How does a small protein hold on to a surface where acidic side chains lie right beside greasy ones? Carboxylates give up water reluctantly unless offered a polar partner, while hydrocarbon is better off covered. That was the problem posed by this site on an N-acetyltransferase from Planctomycetaceae. Nothing here was measured: every structure and every outcome is a prediction.

Here is the target: MTHSKLIFETDRLTVRQLLDDDFEAFHEMQSDDIVMRYTTGKGLDEVENRRQLKSCIECYSHSHNDFRVWAIVRKVDQQFIGTCAIVSGEQYPEIGYRFLRKYFGAGYGQEICNGLIHYGINDLKLSHLTAYADTRNIASVKILDKSPLMFVQEIPNDQGAIDYVYRWCR

And here is the starting minibinder, 81 residues long: MEYRYTKETAKEYIRRIKSRMVRQLRLQPGYPVSEEEVEEAFDEGEKAVEKDIDAYEAFFARLRSSPFGPLFQFAISFKAQ

The predicted pose of the binder on its target:
């Protein structure tokens, strides 16, 4: 098994670069309508999920990479449980995270949100961070309300719904 | 009350998605559309929304079913969830 680059750790989780061998779990996650409800709206098919995984991995080799998407791995059993990201927005970096449905409800979202913010601020030395959450996604709104990010505005999304926008600045 | 966005915030979202799609094309050239085509389509989308806010949802509906679709789906995949 090829060893992947470690990005950061939390108490229960390791965050590492994605690998081609992650595809089965990545596809299980992104083909699930419940998981994808507040982003793409529906699960994505195998062709699209293969394309997205390949694109994420190919970005690691670019010296100007501002599109960072990583695997979340649970330490106790080395299972792939989700992905997290720091990607460039129009003006400021944006954080994101997603989990396989079977790992919902265990506090992993809060744990990763805290870890991403810490990594972005202290390791990447970012001066701003942004997060978007659909107002109907109560779990994500609750996580962001507890985070160092502050609510700044509402903005529409492509589904005709509203996102809350949260931002931190140094 | 249910209209919690304006032409300005709608255009802000359009520009955010444009920026992400353009950046991804610079990193990953395998999509069936060019950077110039993305710029043109989104500039037209902003103009349409400035003229009529109802154009906002139609713009994204057309985008999903166009050659831009795969790149767009990638661009909207990453947020706090």
């Amino acid at each position: 098994m090829t060893h992947s680059k470690l990005i950061f750790e939390t108490d229960r989780l390791t965050v590492r670069q994605l690998l081609d061998d992650d595809f089965e779990a990545f596809h299980e996650m992104q083909s699930d309508d419940i998981v994808m409800r507040y982003t793409t709206g529906k699960g994505l098919d195998e062709v699209e999920n293969r394309r997205q995984l390949k694109s994420c991995i190919e970005c690691y080799s670019h010296s100007h990479n501002d599109f960072r998407v990583w695997a979340i791995v649970r330490k106790v059993d080395q299972q792939f449980i989700g992905t997290c990201a720091i990607v460039s927005g129009e003006q400021y970096p944006e954080i994101g995270y997603r989990f396989l449905r079977k790992y919902f409800g265990a506090g992993y979202g809060q744990e990763i949100c805290n870890g991403l913010i810490h990594y972005g601020i202290n390791d990447l030395k970012l001066s701003h961070l942004t997060a978007y959450a659909d107002t109907r996604n109560i779990a994500s709104v609750k996580i962001l309300d507890k985070s160092p990010l502050m609510f700044v505005q509402e903005i529409p999304n492509d589904q005709g719904a509203i996102d809350y926008v949260y931002r931190w600045c140094r | 009350m249910e209209y919690r966005y304006t032409k300005e915030t709608a255009k802000e979202y359009i520009r955010r998605i444009k920026s992400r799609m353009v950046r991804q094309l610079r990193l990953q050239p395998g999509y069936p559309v060019s950077e110039e085509e993305v710029e043109e389509a989104f500039d037209e989308g902003e103009k349409a929304v400035e003229k009529d806010i109802d154009a906002y949802e139609a713009f994204f509906a057309r985008l999903r079913s166009s050659p831009f679709g795969p790149l767009f789906q990638f661009a909207i995949s990453f947020k706090a969830q």

Each variant was made from the working design, the best so far, and compared with it.

## Gln81Asn

We begin at the binder's tail, where Gln81Asn was predicted to be advantageous. Glutamine had only brushed the target. The shorter asparagine rested against target Thr39 and hydrogen-bonded to Asn137 and the Val35 backbone, while its main chain paired with that of Tyr97. It probably let the tail settle closer, and it entered the working design.

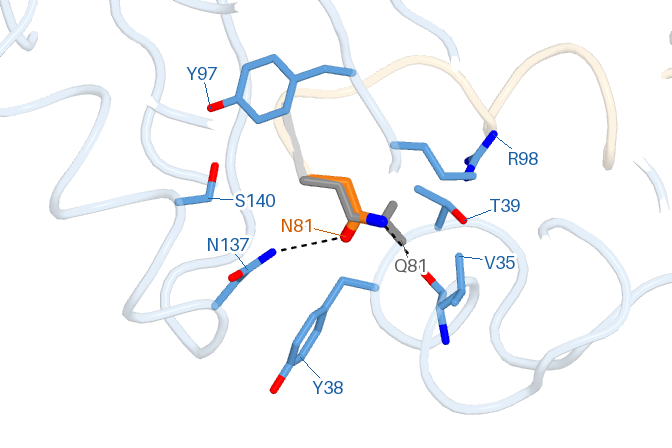
Gln81Asn near target Thr39, Tyr97 and Asn137, with the old side chain gray, the new one orange and target residues blue. In every panel, a dashed line is a polar contact in that particular model; the text counts only contacts that most of the models share.

## Tyr5His and Glu57Asp

With Tyr5His and Glu57Asp, the modelled interface deteriorated. The loop tyrosine had covered target Pro156 and Ile162, and the helix 3 glutamate had reached target Gly160. Both smaller replacements merely grazed the surface, so either could have been responsible.

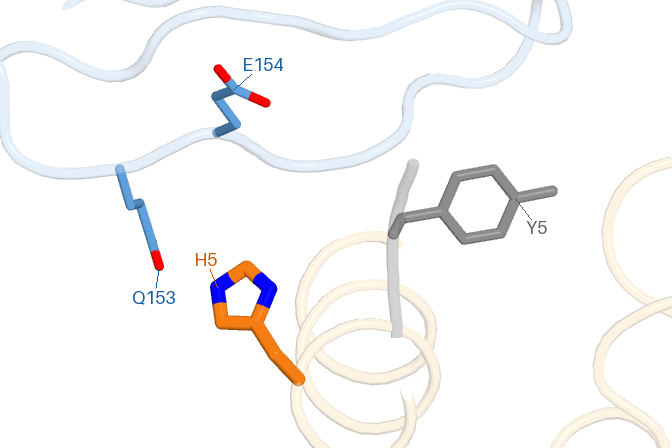
Tyr5His near target Gln153 and Glu154, with the old binder laid onto the new pose.

## Phe74Met and Ile76Val

In helix 4, Phe74Met with Ile76Val came out behind in the prediction. Valine still met target Thr40. Methionine kept target Gln52 and Phe67 but lost Ser55 and Cys56, suggesting that a broad ring covered this patch better than a flexible chain.

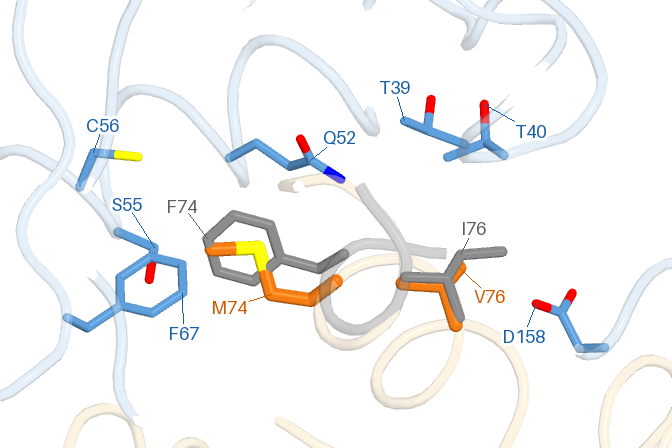
Phe74Met and Ile76Val beside target Thr40, Gln52, Ser55, Cys56 and Phe67.

## Asn81Ser

Back at the tail, Asn81Ser was predicted to be tolerated. Serine gave up target Val35 and Thr39 but still hydrogen-bonded to Tyr97 and Asn137, largely through its own backbone, which may have been enough. With no clear gain, asparagine stayed.

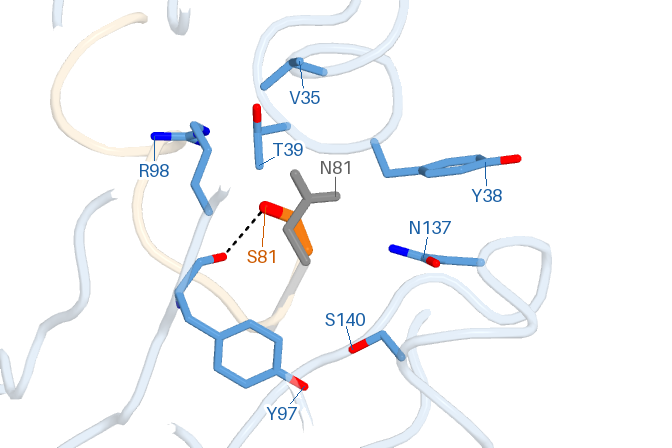
Asn81Ser among target Val35, Thr39, Tyr97 and Asn137.

## Gln28Asn

The predicted effect of the loop change Gln28Asn was neutral. The shorter amide still lay against target Ser55 but lost hydrogen bonds to its backbone and to Glu58. Those bonds apparently added little, perhaps because water could replace them. Glutamine was retained.

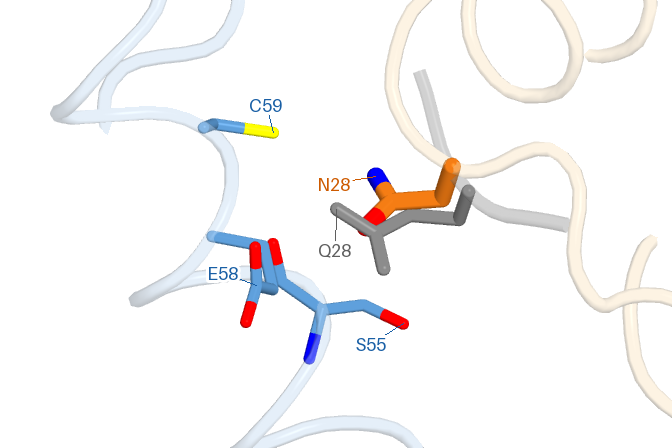
Gln28Asn beside target Ser55, Glu58 and Cys59.

## Tyr13Leu and Arg16Gln

In helix 1, Tyr13Leu with Arg16Gln was predicted to be severely damaging. Tyrosine had stretched along target Ile155 through Asp158, hydrogen-bonding to both backbone and side chain of that aspartate; leucine kept only Asn157. Glutamine forfeited arginine's salt bridge to target Glu94 and its snug contact with Tyr132. This variant alone could not divide the blame.

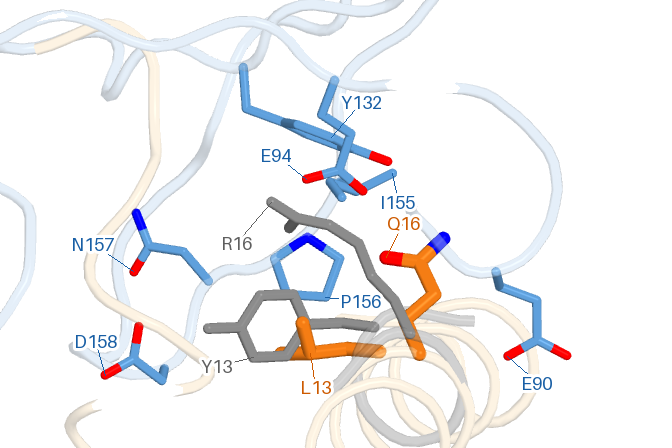
Tyr13Leu and Arg16Gln facing target Glu94, Tyr132 and Ile155 through Asp158.

## Tyr13Ile

With Tyr13Ile alone, the modelled interface deteriorated sharply. Isoleucine reached target Ile155 and Pro156, but neither Asn157 nor Asp158. Hydrophobicity was apparently insufficient: tyrosine offered both a ring for the nonpolar stretch and a hydroxyl for the acid beyond it.

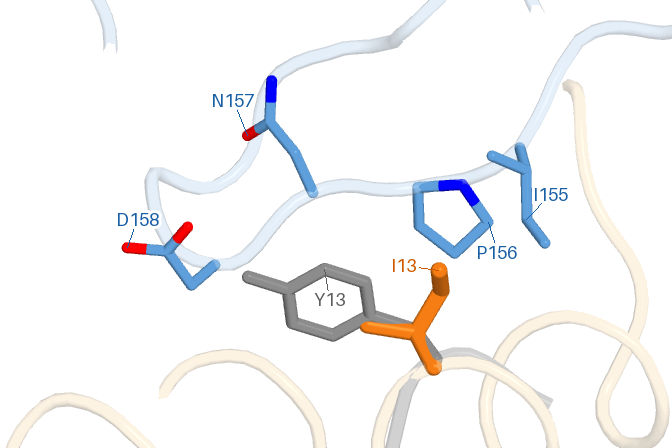
Tyr13Ile beside target Ile155, Pro156, Asn157 and Asp158.

## Glu57Gln and Gln73Tyr

For Glu57Gln with Gln73Tyr, the predicted effect was negative. The new helix 4 tyrosine settled onto target Thr40 and Leu44, which glutamine had only skimmed, while binder position 57 loosened from target Gly160. These contacts do not readily explain the decline.

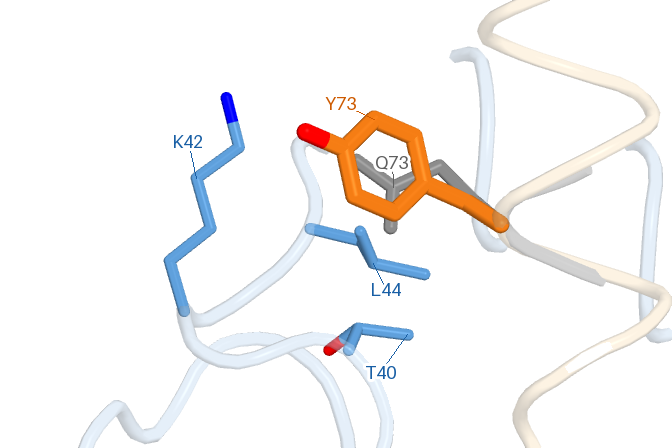
Gln73Tyr near target Thr40, Lys42 and Leu44.

## Arg20Leu and Phe72His

Arg20Leu with Phe72His came out behind in the prediction. In helix 1, leucine could not reproduce arginine's salt bridge to target Glu94 or its hydrogen bond to the Ser88 backbone. In helix 4, histidine hydrogen-bonded to target Asp158, but binder Arg64 lost its salt bridge there. Lost charge pairing plausibly outweighed the new bond.

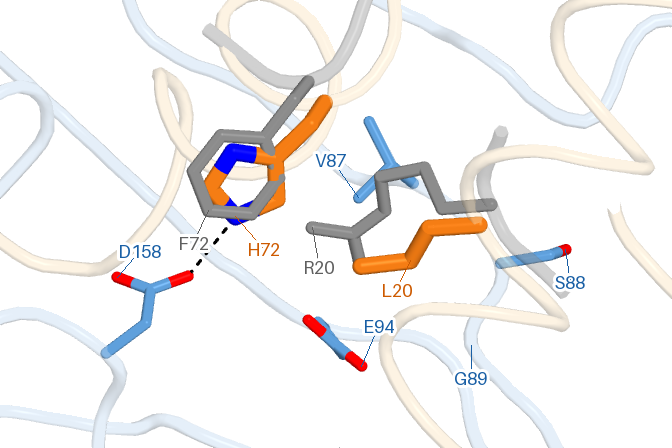
Arg20Leu and Phe72His with target Ser88, Glu94 and Asp158.

## Tyr13Arg

The predicted effect of Tyr13Arg was strongly negative. Arginine touched target Ile155 and Asn157 and found a salt bridge with Asp163, yet abandoned Pro156 and Asp158. Like leucine and isoleucine, it missed tyrosine's hydrogen bonds, suggesting that fit mattered more here than complementary charge.

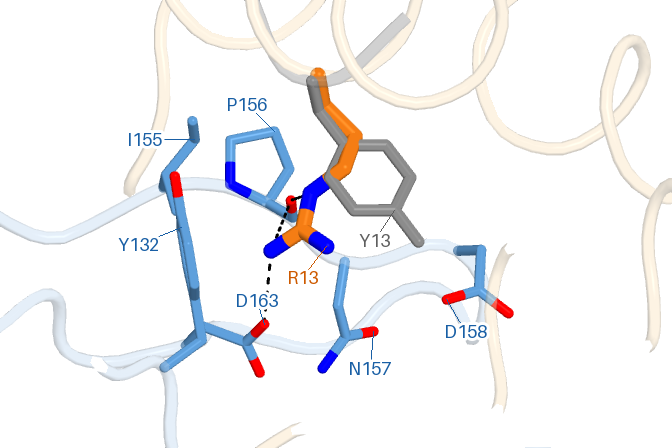
Tyr13Arg beside target Ile155 through Asp158 and Asp163.

## Ile76Gly

Ile76Gly was predicted to be tolerated. Removing the side chain cost the contact with target Thr40, and glycine generally favors helices poorly, yet the design held its ground. That contact seemed dispensable, though the working design kept isoleucine.

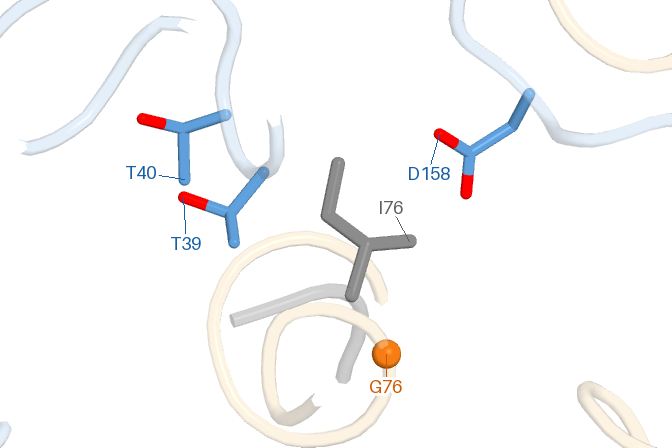
Ile76Gly near target Thr39, Thr40 and Asp158.

## Arg23Ser and Lys79Tyr

Arg23Ser with Lys79Tyr was predicted to be damaging. The helix 1 arginine had paired with target Asp66; serine found no lasting partner. The tail lysine had paired with target Asp163 and hydrogen-bonded to the Tyr38 and Tyr97 backbones; tyrosine made only glancing contact. Each change removed a positive charge from an acid, and either may have hurt.

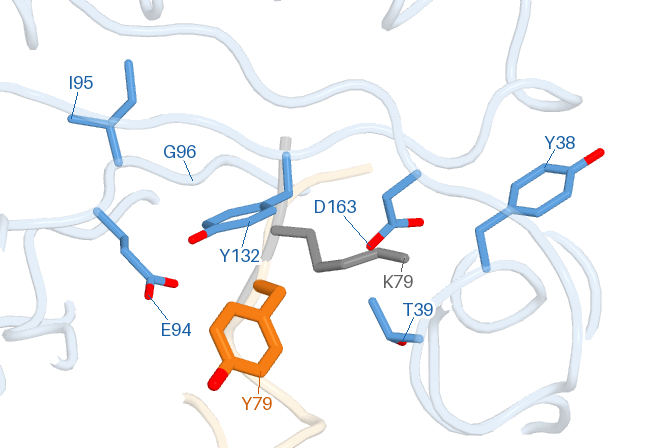
Lys79Tyr among target Tyr38, Thr39, Tyr132 and Asp163.

## Thr9Ser and Asn81Gln

With Thr9Ser and Asn81Gln, the modelled interface deteriorated. In helix 1, serine gained contact with target Ile155. Glutamine reached target Tyr38, Thr39 and the Asp134 backbone but lost the bonds to Tyr97 and Asn137. Since this reversed the earlier gain at the tail, glutamine was the likelier cause.

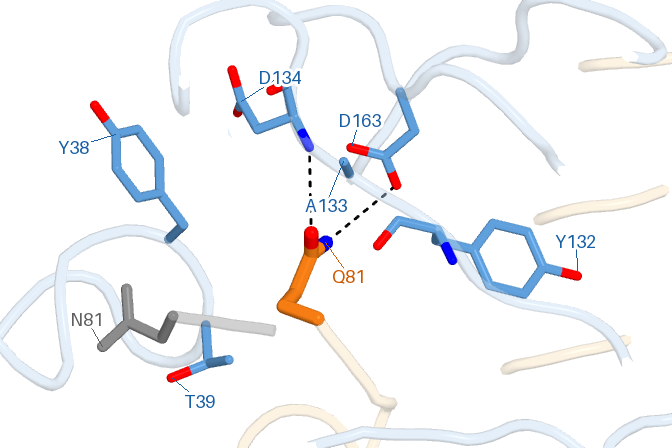
Asn81Gln near target Tyr38, Thr39 and Asp134, with the old binder laid onto the new pose.

## Arg16Glu and Phe72Lys

Arg16Glu with Phe72Lys came out far behind in the prediction. The binder could not be placed reliably, so there were no new contacts to interpret. Putting an acid where arginine had paired with target Glu94 could cause repulsion, although losing the ring against target Asp158 may also have contributed.

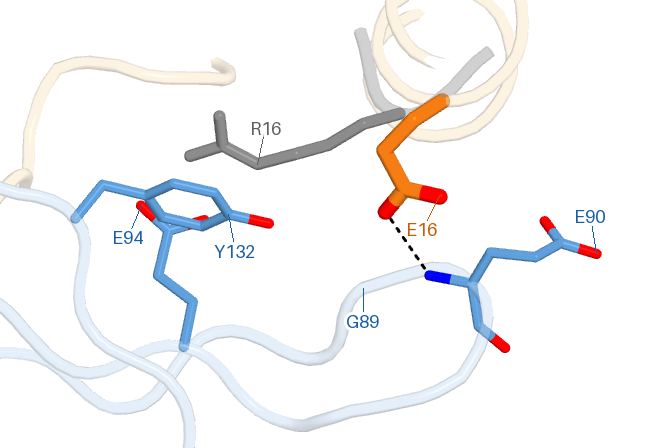
Arg16Glu with target Glu90, Glu94 and Tyr132.

## Ala75Val and Asn81Val

With Ala75Val and Asn81Val, the modelled interface improved. Binder position 75, in helix 4, had no stable target contact before or after. Binder Val81 nestled against target Ile95, Tyr97 and Ala133, while its backbone hydrogen-bonded to Tyr132 and Asn137. Adding nonpolar contact to an anchored backbone plausibly helped, but neither change was tested alone. Both entered the working design.

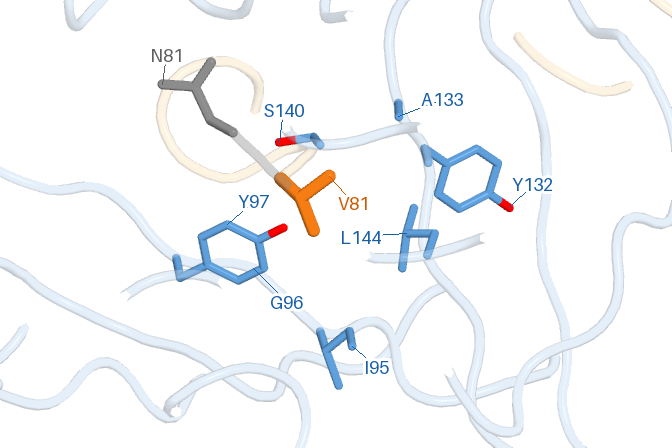
Asn81Val among target Ile95, Tyr97, Tyr132 and Ala133.

## Gln24Ile and Phe72Lys

For Gln24Ile with Phe72Lys, the predicted effect was negative. In helix 1, isoleucine preserved contact with target Phe67. Lysine formed a salt bridge with target Asp158, but binder Tyr13 lost its bond to that residue's backbone. As with histidine at position 72, a new polar partner may have disturbed existing ones.

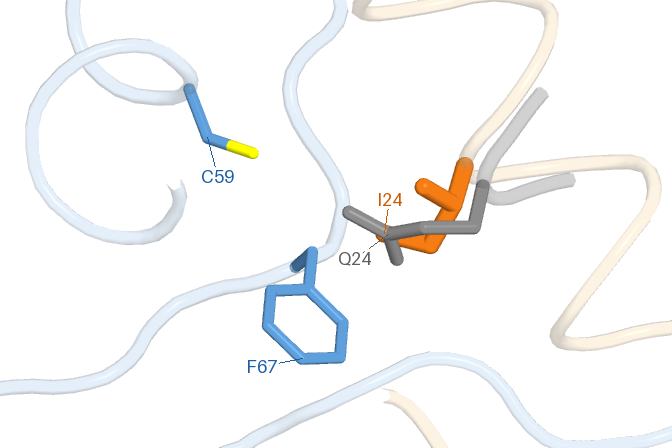
Gln24Ile beside target Cys59 and Phe67.

## What this target wants

The best design overall was the Ala75Val and Asn81Val variant, which came out ahead of the start in the prediction and had a confidently modelled interface. Its net changes were Ala75Val and Gln81Val.

Here is its sequence: MEYRYTKETAKEYIRRIKSRMVRQLRLQPGYPVSEEEVEEAFDEGEKAVEKDIDAYEAFFARLRSSPFGPLFQFVISFKAV

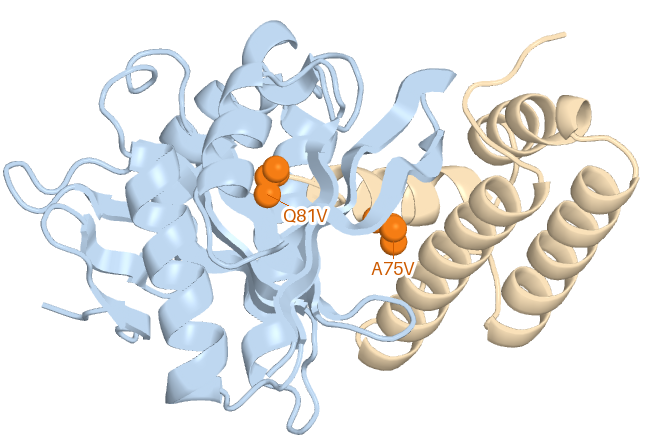
The whole final complex, with the target pale blue, the binder pale orange and the changed side chains, Val75 and Val81, as orange spheres.

So what did the predictions favor? Most clearly, they favored tyrosine at binder position 13, spanning target Ile155 to Asp158. They also favored positive side chains facing the target's acids, at binder positions 16, 20, 23 and 79, and aromatic rings at 5, 72 and 74, although that evidence came from paired changes.

At binder position 81, they favored a compact residue whose backbone could hydrogen-bond to the target: asparagine or serine served, and valine did best in the company of Val75. Binder positions 28 and 76 accepted smaller residues. The predictions argued against glutamine at the tail's tip, an acid facing target Glu94, and trading a well-fitted ring for a new salt bridge.